The target was an HTH hxlR-type domain-containing protein from Pseudomonadota.

Target sequence: MSVTHTDVRHYASLEPCGSTDHVDCGLRLVLDRLGEQWTVMTLAELSVGPRRYRELERSLDGISQRMMTLTLRRLERDGHVLRHVTPTVPPSVTYELSPLGRSFASQVAALVGWSAQVKSAKEAAQNDFDRHGQK

Starting minibinder sequence: PSPARRRRKRRGARMVRRYLARYLGEDLAKEFVDTAERSIADGVAMAERIAKERGSPELKIQLKYMLFLMATA

Predicted complex (target, then binder):
Amino acid sequence: MSVTHTDVRHYASLEPCGSTDHVDCGLRLVLDRLGEQWTVMTLAELSVGPRRYRELERSLDGISQRMMTLTLRRLERDGHVLRHVTPTVPPSVTYELSPLGRSFASQVAALVGWSAQVKSAKEAAQNDFDRHGQK
Amino acid sequence: PSPARRRRKRRGARMVRRYLARYLGEDLAKEFVDTAERSIADGVAMAERIAKERGSPELKIQLKYMLFLMATA
């Protein structure tokens, strides 16, 4: 539903995404996480199935234990990862993508796929611009 | 490109190759990374082919994440 001009006061009660007062509309969080190497690696590993902590550690060669704990805590706090504790002796801890985490992973994969689909068109546009922009 | 930028991209590619070797084996992981370094689009096509051959849509997601990582290194 589009907002009409007669609803200016109603509009003023909404905080648009991207304003200074609305910096946490979700986009900044997404971009921050995508810039973190170990976050991307952890999501990729969990995309293929649930993992125990040691399995993640083995698969993410070179990650420190501190960095892995921090990464998993952030992803759990963001709602992307679920932590399951099974009361065995010793307790068994397993991580997996939540439905939100699977949705996030799908969006990243779609972005990569889209980028590949349009690459030729973008290169053609760039070449055309560069050829004509010197005149 | 600068020597530092080229070294950083080479490190990222090695890391991805070592990681994927567990899933694809050494030879296929190397081929995937080499392909993606030449063309992300060819890397995407290869990811789709591998995932289809393995019957694993989850592997497709995993491989596309690695392409993302390589592209943003």

Every structure and effect reported here was computed rather than measured.

When p.Gly12Met was modeled, the complex with the target was greatly stabilized. Gly12, in the binder's first helix, had made no lasting contact, whereas methionine lay against target Gln37. The added packing probably helped, as may the replacement of a flexible glycine within a helix. This design became the parent.

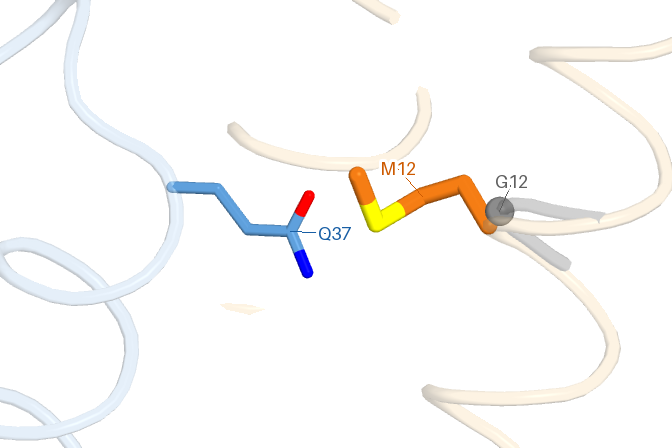
Mutation p.Gly12Met beside target Gln37, with the old residue in gray, the new in orange and the target in blue. Throughout, dashed lines are the polar contacts of just the one model drawn; the discussion ignores those that don't recur across predictions.

When introduced into this parent, p.Ile40Leu severely impaired predicted binding and was dropped. Ile40, in the binder's third helix, had no stable contact with the target. With leucine the binder docked differently, and the new side chain only grazed target Val48. Isoleucine may therefore have supported the binder's own fold.

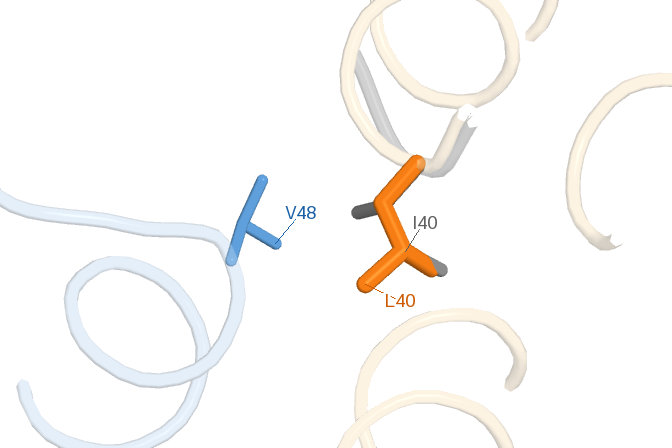
Mutation p.Ile40Leu near target Val48, with the parent superimposed on the new pose.

The model suggested that p.Ile61Leu left affinity far lower than before. In the binder's fourth helix, Ile61 had rested against target Ser47 and Ala105, but the leucine design could not be placed reliably. The contacts did not explain why moving a methyl branch cost so much.

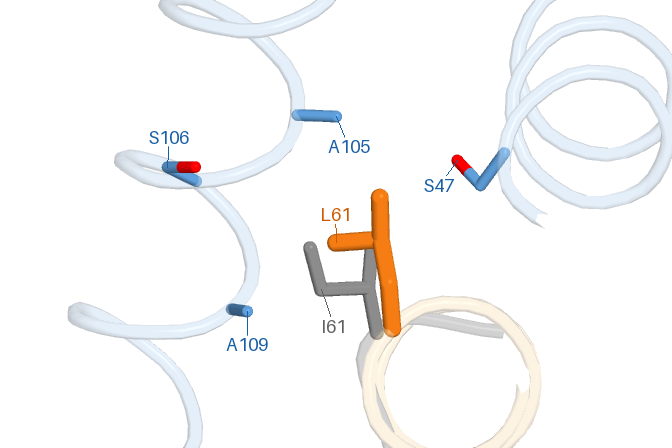
Mutation p.Ile61Leu overlaid on the parent's pose, with target Ser47, Ala105, Ser106 and Ala109.

The predicted effect of p.Ile61Pro on target engagement was a large reduction. Proline gave up the contacts with target Ser47 and Ala105 and merely brushed Ala109. Lacking a backbone amide hydrogen, it may also have disturbed the helix. A new salt bridge from binder Arg22 to target Glu45 did not compensate.

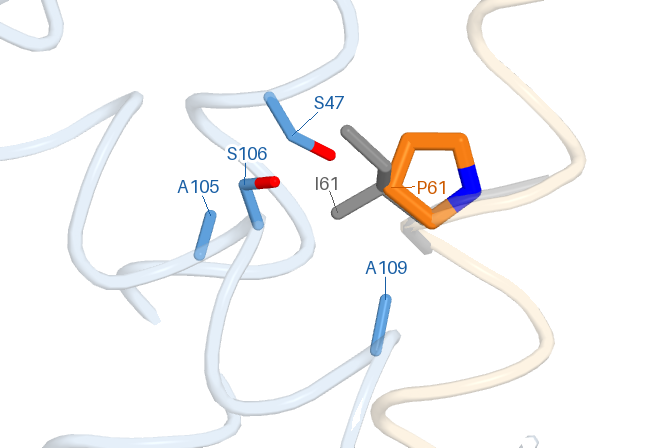
Mutation p.Ile61Pro with target Ser47, Ala105, Ser106 and Ala109.

The next design carried p.Lys64Val, which improved predicted binding. Both side chains reached from the fourth helix to target Ala109 and Val112, a nonpolar patch that plausibly suited a compact hydrocarbon better than a charged lysine. Elsewhere, binder Arg22 gained a hydrogen bond to target Ser59, while binder Val44 and Leu67 lost their contacts. The mutation joined Met12 in the new parent.

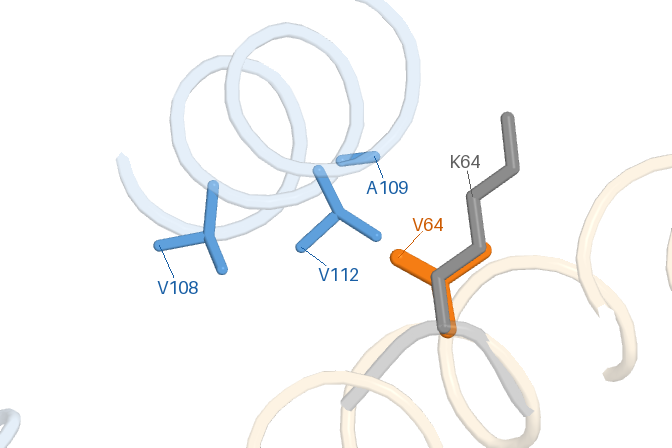
Mutation p.Lys64Val with target Val108, Ala109 and Val112.

For p.Tyr19Glu, the computed change in binding was a large decrease. Tyr19, in the binder's first helix, had fitted against target Met41, Ser59 and Leu60 and hydrogen-bonded to Glu45. The glutamate design yielded no dependable arrangement of the complex. Likely causes were the missing ring and a negative charge brought near target Glu45.

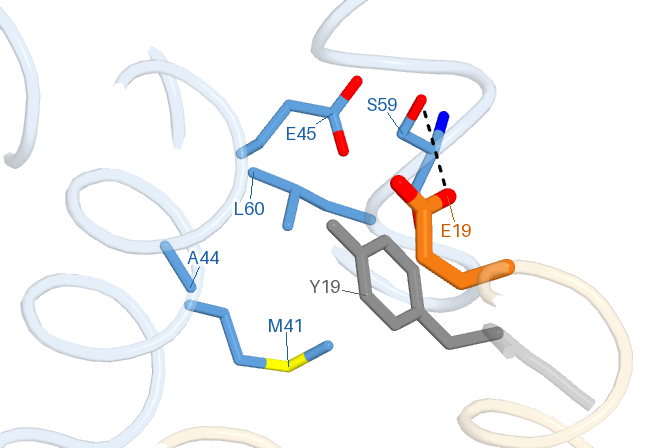
Mutation p.Tyr19Glu with target Met41, Glu45, Ser59 and Leu60.

When p.Tyr65Phe was modeled, the complex was essentially unaffected, and the parent was retained. From the fourth helix, either ring contacted target Val40, Leu43, Ala44, Ala105 and Val108. These side chains are all nonpolar, which suggested that the tyrosine hydroxyl had little to contribute there.

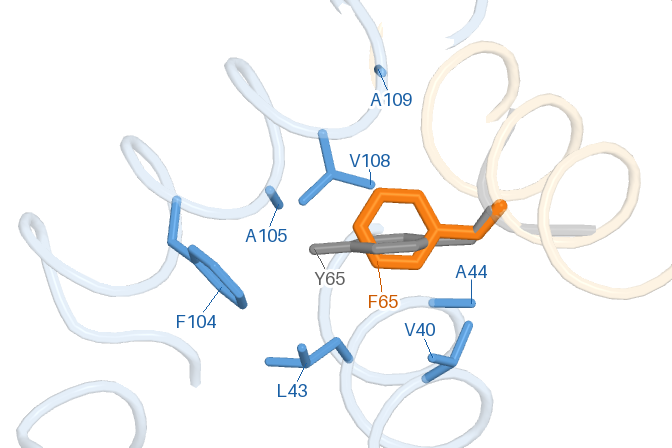
Mutation p.Tyr65Phe among target Val40, Leu43, Ala44, Ala105 and Val108.

Introduced into the first helix, p.Tyr23Asp strongly impaired predicted binding. The tyrosine had formed hydrogen bonds with target Glu45 and Arg51 while leaning on Val48, and aspartate held none of these contacts. It was presumably too short to span the gap, and its charge was a poor match for target Glu45.

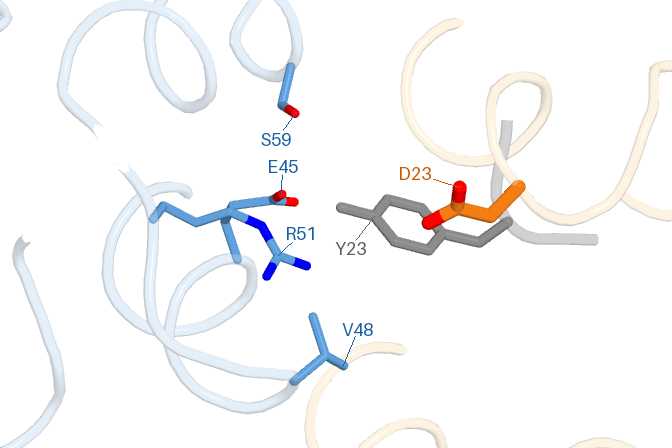
Mutation p.Tyr23Asp with target Glu45, Val48, Arg51 and Ser59.

According to the model, p.Tyr19Val left affinity much lower than the parent's. Valine made only glancing contact with target Met41, Glu45 and Ser59, and the hydrogen bond to Glu45 disappeared. Binder Arg22 also lost its packing against target Ser59. A small hydrophobic group apparently could not replace tyrosine's reach and polar tip, despite new contacts elsewhere.

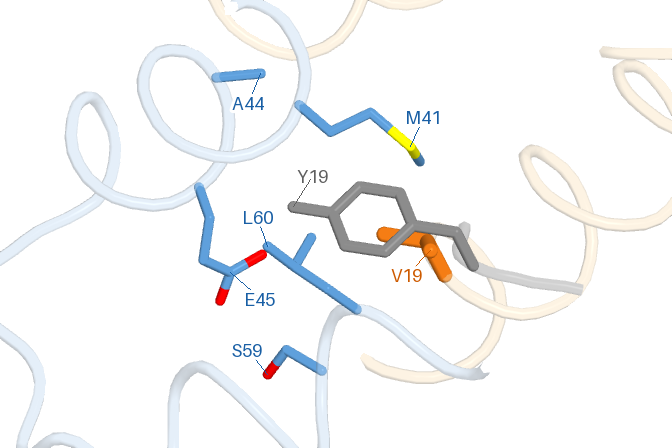
Mutation p.Tyr19Val with target Met41, Glu45, Ser59 and Leu60.

The effect of p.Leu69Pro on modeled engagement was a steep decline. Leu69, in the binder's fourth helix, had covered target Val40 and Met41. Proline scarcely reached Val40, and the binder shifted on the target. Lost nonpolar packing and a distorted helix may both have contributed.

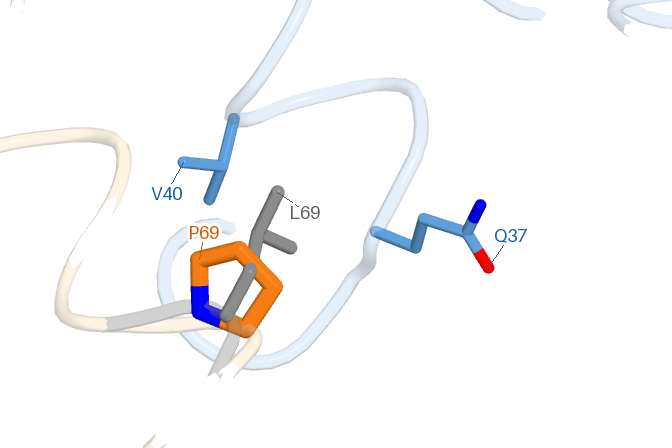
Mutation p.Leu69Pro near target Gln37 and Val40, with the parent superimposed on the new pose.

Another design carried p.Gln62Ile, which worsened predicted binding. Glutamine had extended from the fourth helix across target Ala44 and Val48, whereas isoleucine met only Val48. Although both partners were nonpolar, the longer, more flexible side chain seemed to fit them better than the more hydrophobic one.

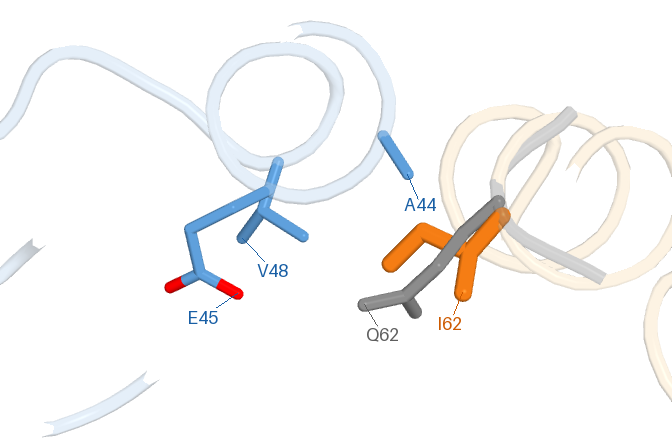
Mutation p.Gln62Ile with target Ala44, Glu45 and Val48.

For p.Arg22Asn, the predicted change in binding was a decrease. Arg22, in the binder's first helix, had both touched and hydrogen-bonded to target Ser59. Asparagine kept no persistent contact, probably for lack of length. A new hydrogen bond from binder Tyr65 to the backbone of target Ala105 did not offset the loss.

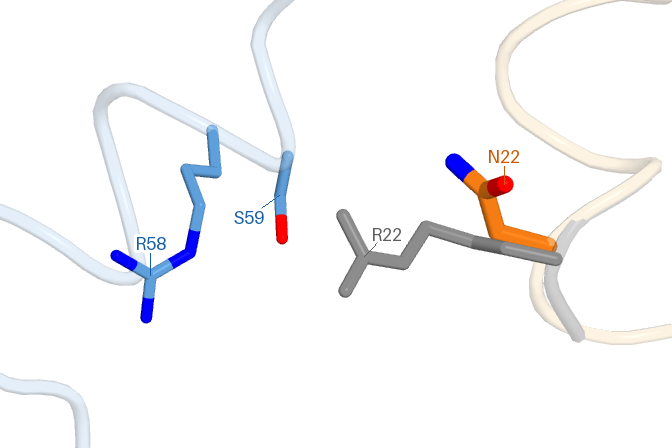
Mutation p.Arg22Asn with target Arg58 and Ser59.

When p.Tyr19Phe was modeled, the complex was greatly destabilized. The ring still lay against target Met41 and Leu60 and also met Ala44 and Glu45, but it lost the contact with Ser59 and the hydrogen bond to Glu45. Since only a hydroxyl had been removed, that bond appeared central to recognition, consistent with the glutamate and valine results at this position.

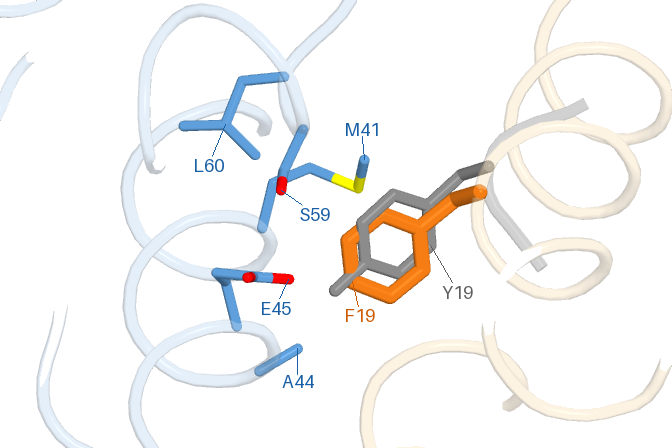
Mutation p.Tyr19Phe with target Met41, Ala44, Glu45, Ser59 and Leu60.

When introduced into the binder, p.Ile61Trp had little effect on predicted binding and was not carried forward. In this parent, isoleucine touched only target Ser47, while tryptophan instead spread over Ala105, Ser106 and Ala109. That new surface may have balanced the losses, which included the contact of binder Tyr23 with target Val48. Given the leucine result, hydrophobicity alone did not account for this position's preferences.

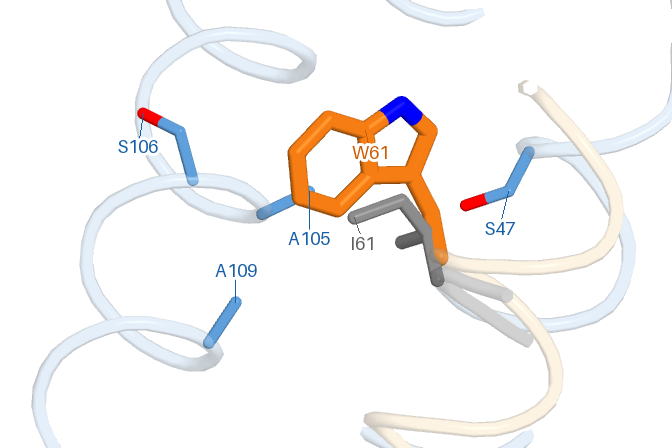
Mutation p.Ile61Trp with target Ser47, Ala105, Ser106 and Ala109.

The model suggested that p.Glu58Met left affinity far lower than before. Glu58, in the binder's fourth helix, had lain against target Ser47 and Val48, and methionine retained only Val48. No salt bridge or hydrogen bond to the target was lost, so the contacts did not fully explain the size of the effect.

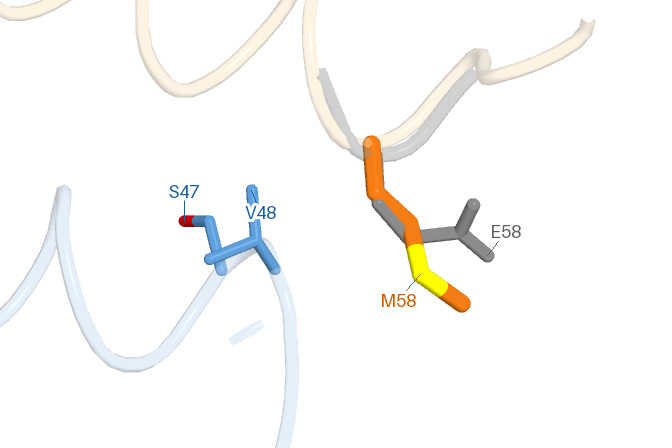
Mutation p.Glu58Met with target Ser47 and Val48.

The predicted effect of p.Met66Lys on engagement was a sharp reduction relative to the parent. Met66, in the binder's fourth helix, had rested on target Met41, and the lysine design gave no reliable binding geometry. Placing a charge against that nonpolar side chain was a plausible source of the penalty.

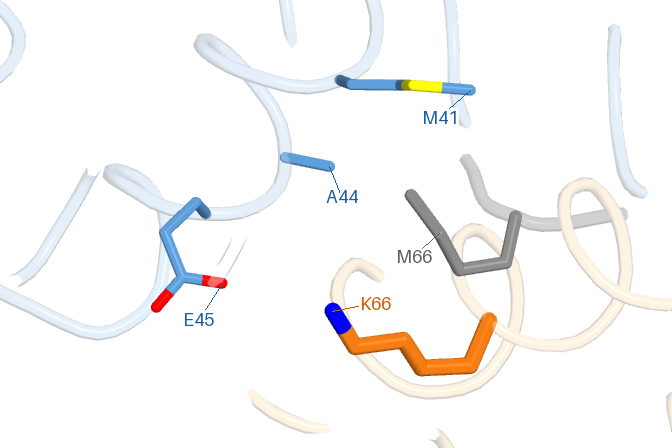
Mutation p.Met66Lys with target Met41, Ala44 and Glu45.

The next design carried p.Tyr65Leu, which improved predicted binding. Leucine kept the contacts with target Val40, Leu43, Ala44 and Val108, while target Ala105 was now met by binder Ile61 instead. Binder Met15 and Tyr19 lost contact with target Gln37 and Leu60, respectively. Because phenylalanine had made little difference, the gain probably reflected the fit of a smaller aliphatic group rather than removal of the hydroxyl. The mutation was kept.

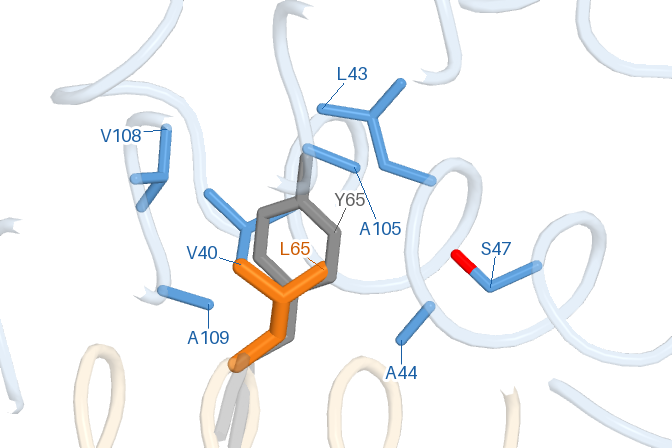
Mutation p.Tyr65Leu among target Val40, Leu43, Ala44, Ala105 and Val108.

The best design of the series combined p.Gly12Met, p.Lys64Val and p.Tyr65Leu. Its predicted binding was far better than that of the starting minibinder, and its interface was modeled with confidence.

Final sequence: PSPARRRRKRRMARMVRRYLARYLGEDLAKEFVDTAERSIADGVAMAERIAKERGSPELKIQLVLMLFLMATA

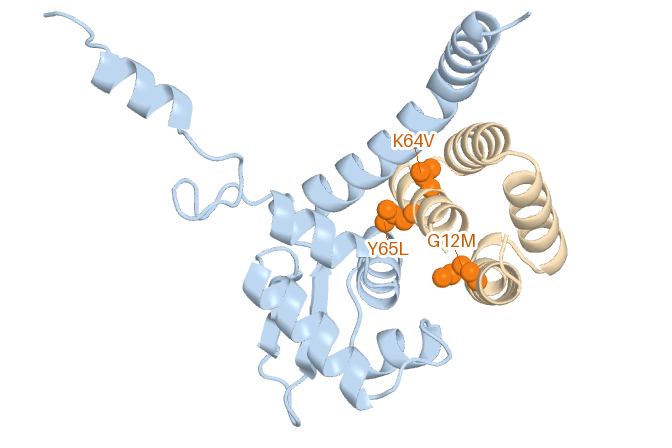
The whole final complex, with the target in pale blue, the binder in pale orange and the side chains that differ from the start as orange spheres.

The predictions favored a binder that met the target's polar groups with long side chains from its first helix. Tyrosines at binder positions 19 and 23 both hydrogen-bonded to target Glu45, with the latter also reaching Arg51, and even phenylalanine was a poor substitute at 19. Binder Arg22 was preferred to asparagine beside target Ser59, and Met12 to glycine beside target Gln37. Binder Arg18 formed a salt bridge with target Asp61, although its contribution was not tested.

Along the binder's fourth helix, the predictions favored well-fitted nonpolar side chains: valine at 64 against target Ala109 and Val112, leucine at 65 among target Val40, Leu43, Ala44 and Val108, and methionine at 66 and leucine at 69 over target Met41. Binder Phe68, never varied, extended this surface. Position 61 accepted isoleucine or tryptophan but not leucine. Extra hydrophobicity was no general remedy, since binder Glu58 and Gln62 outperformed their nonpolar replacements near target Val48. The changes disfavored were prolines in the fourth helix, lysines facing the nonpolar surface, acidic residues in place of the first-helix tyrosines, and leucine in place of binder Ile40, even though that isoleucine made no lasting contact with the target.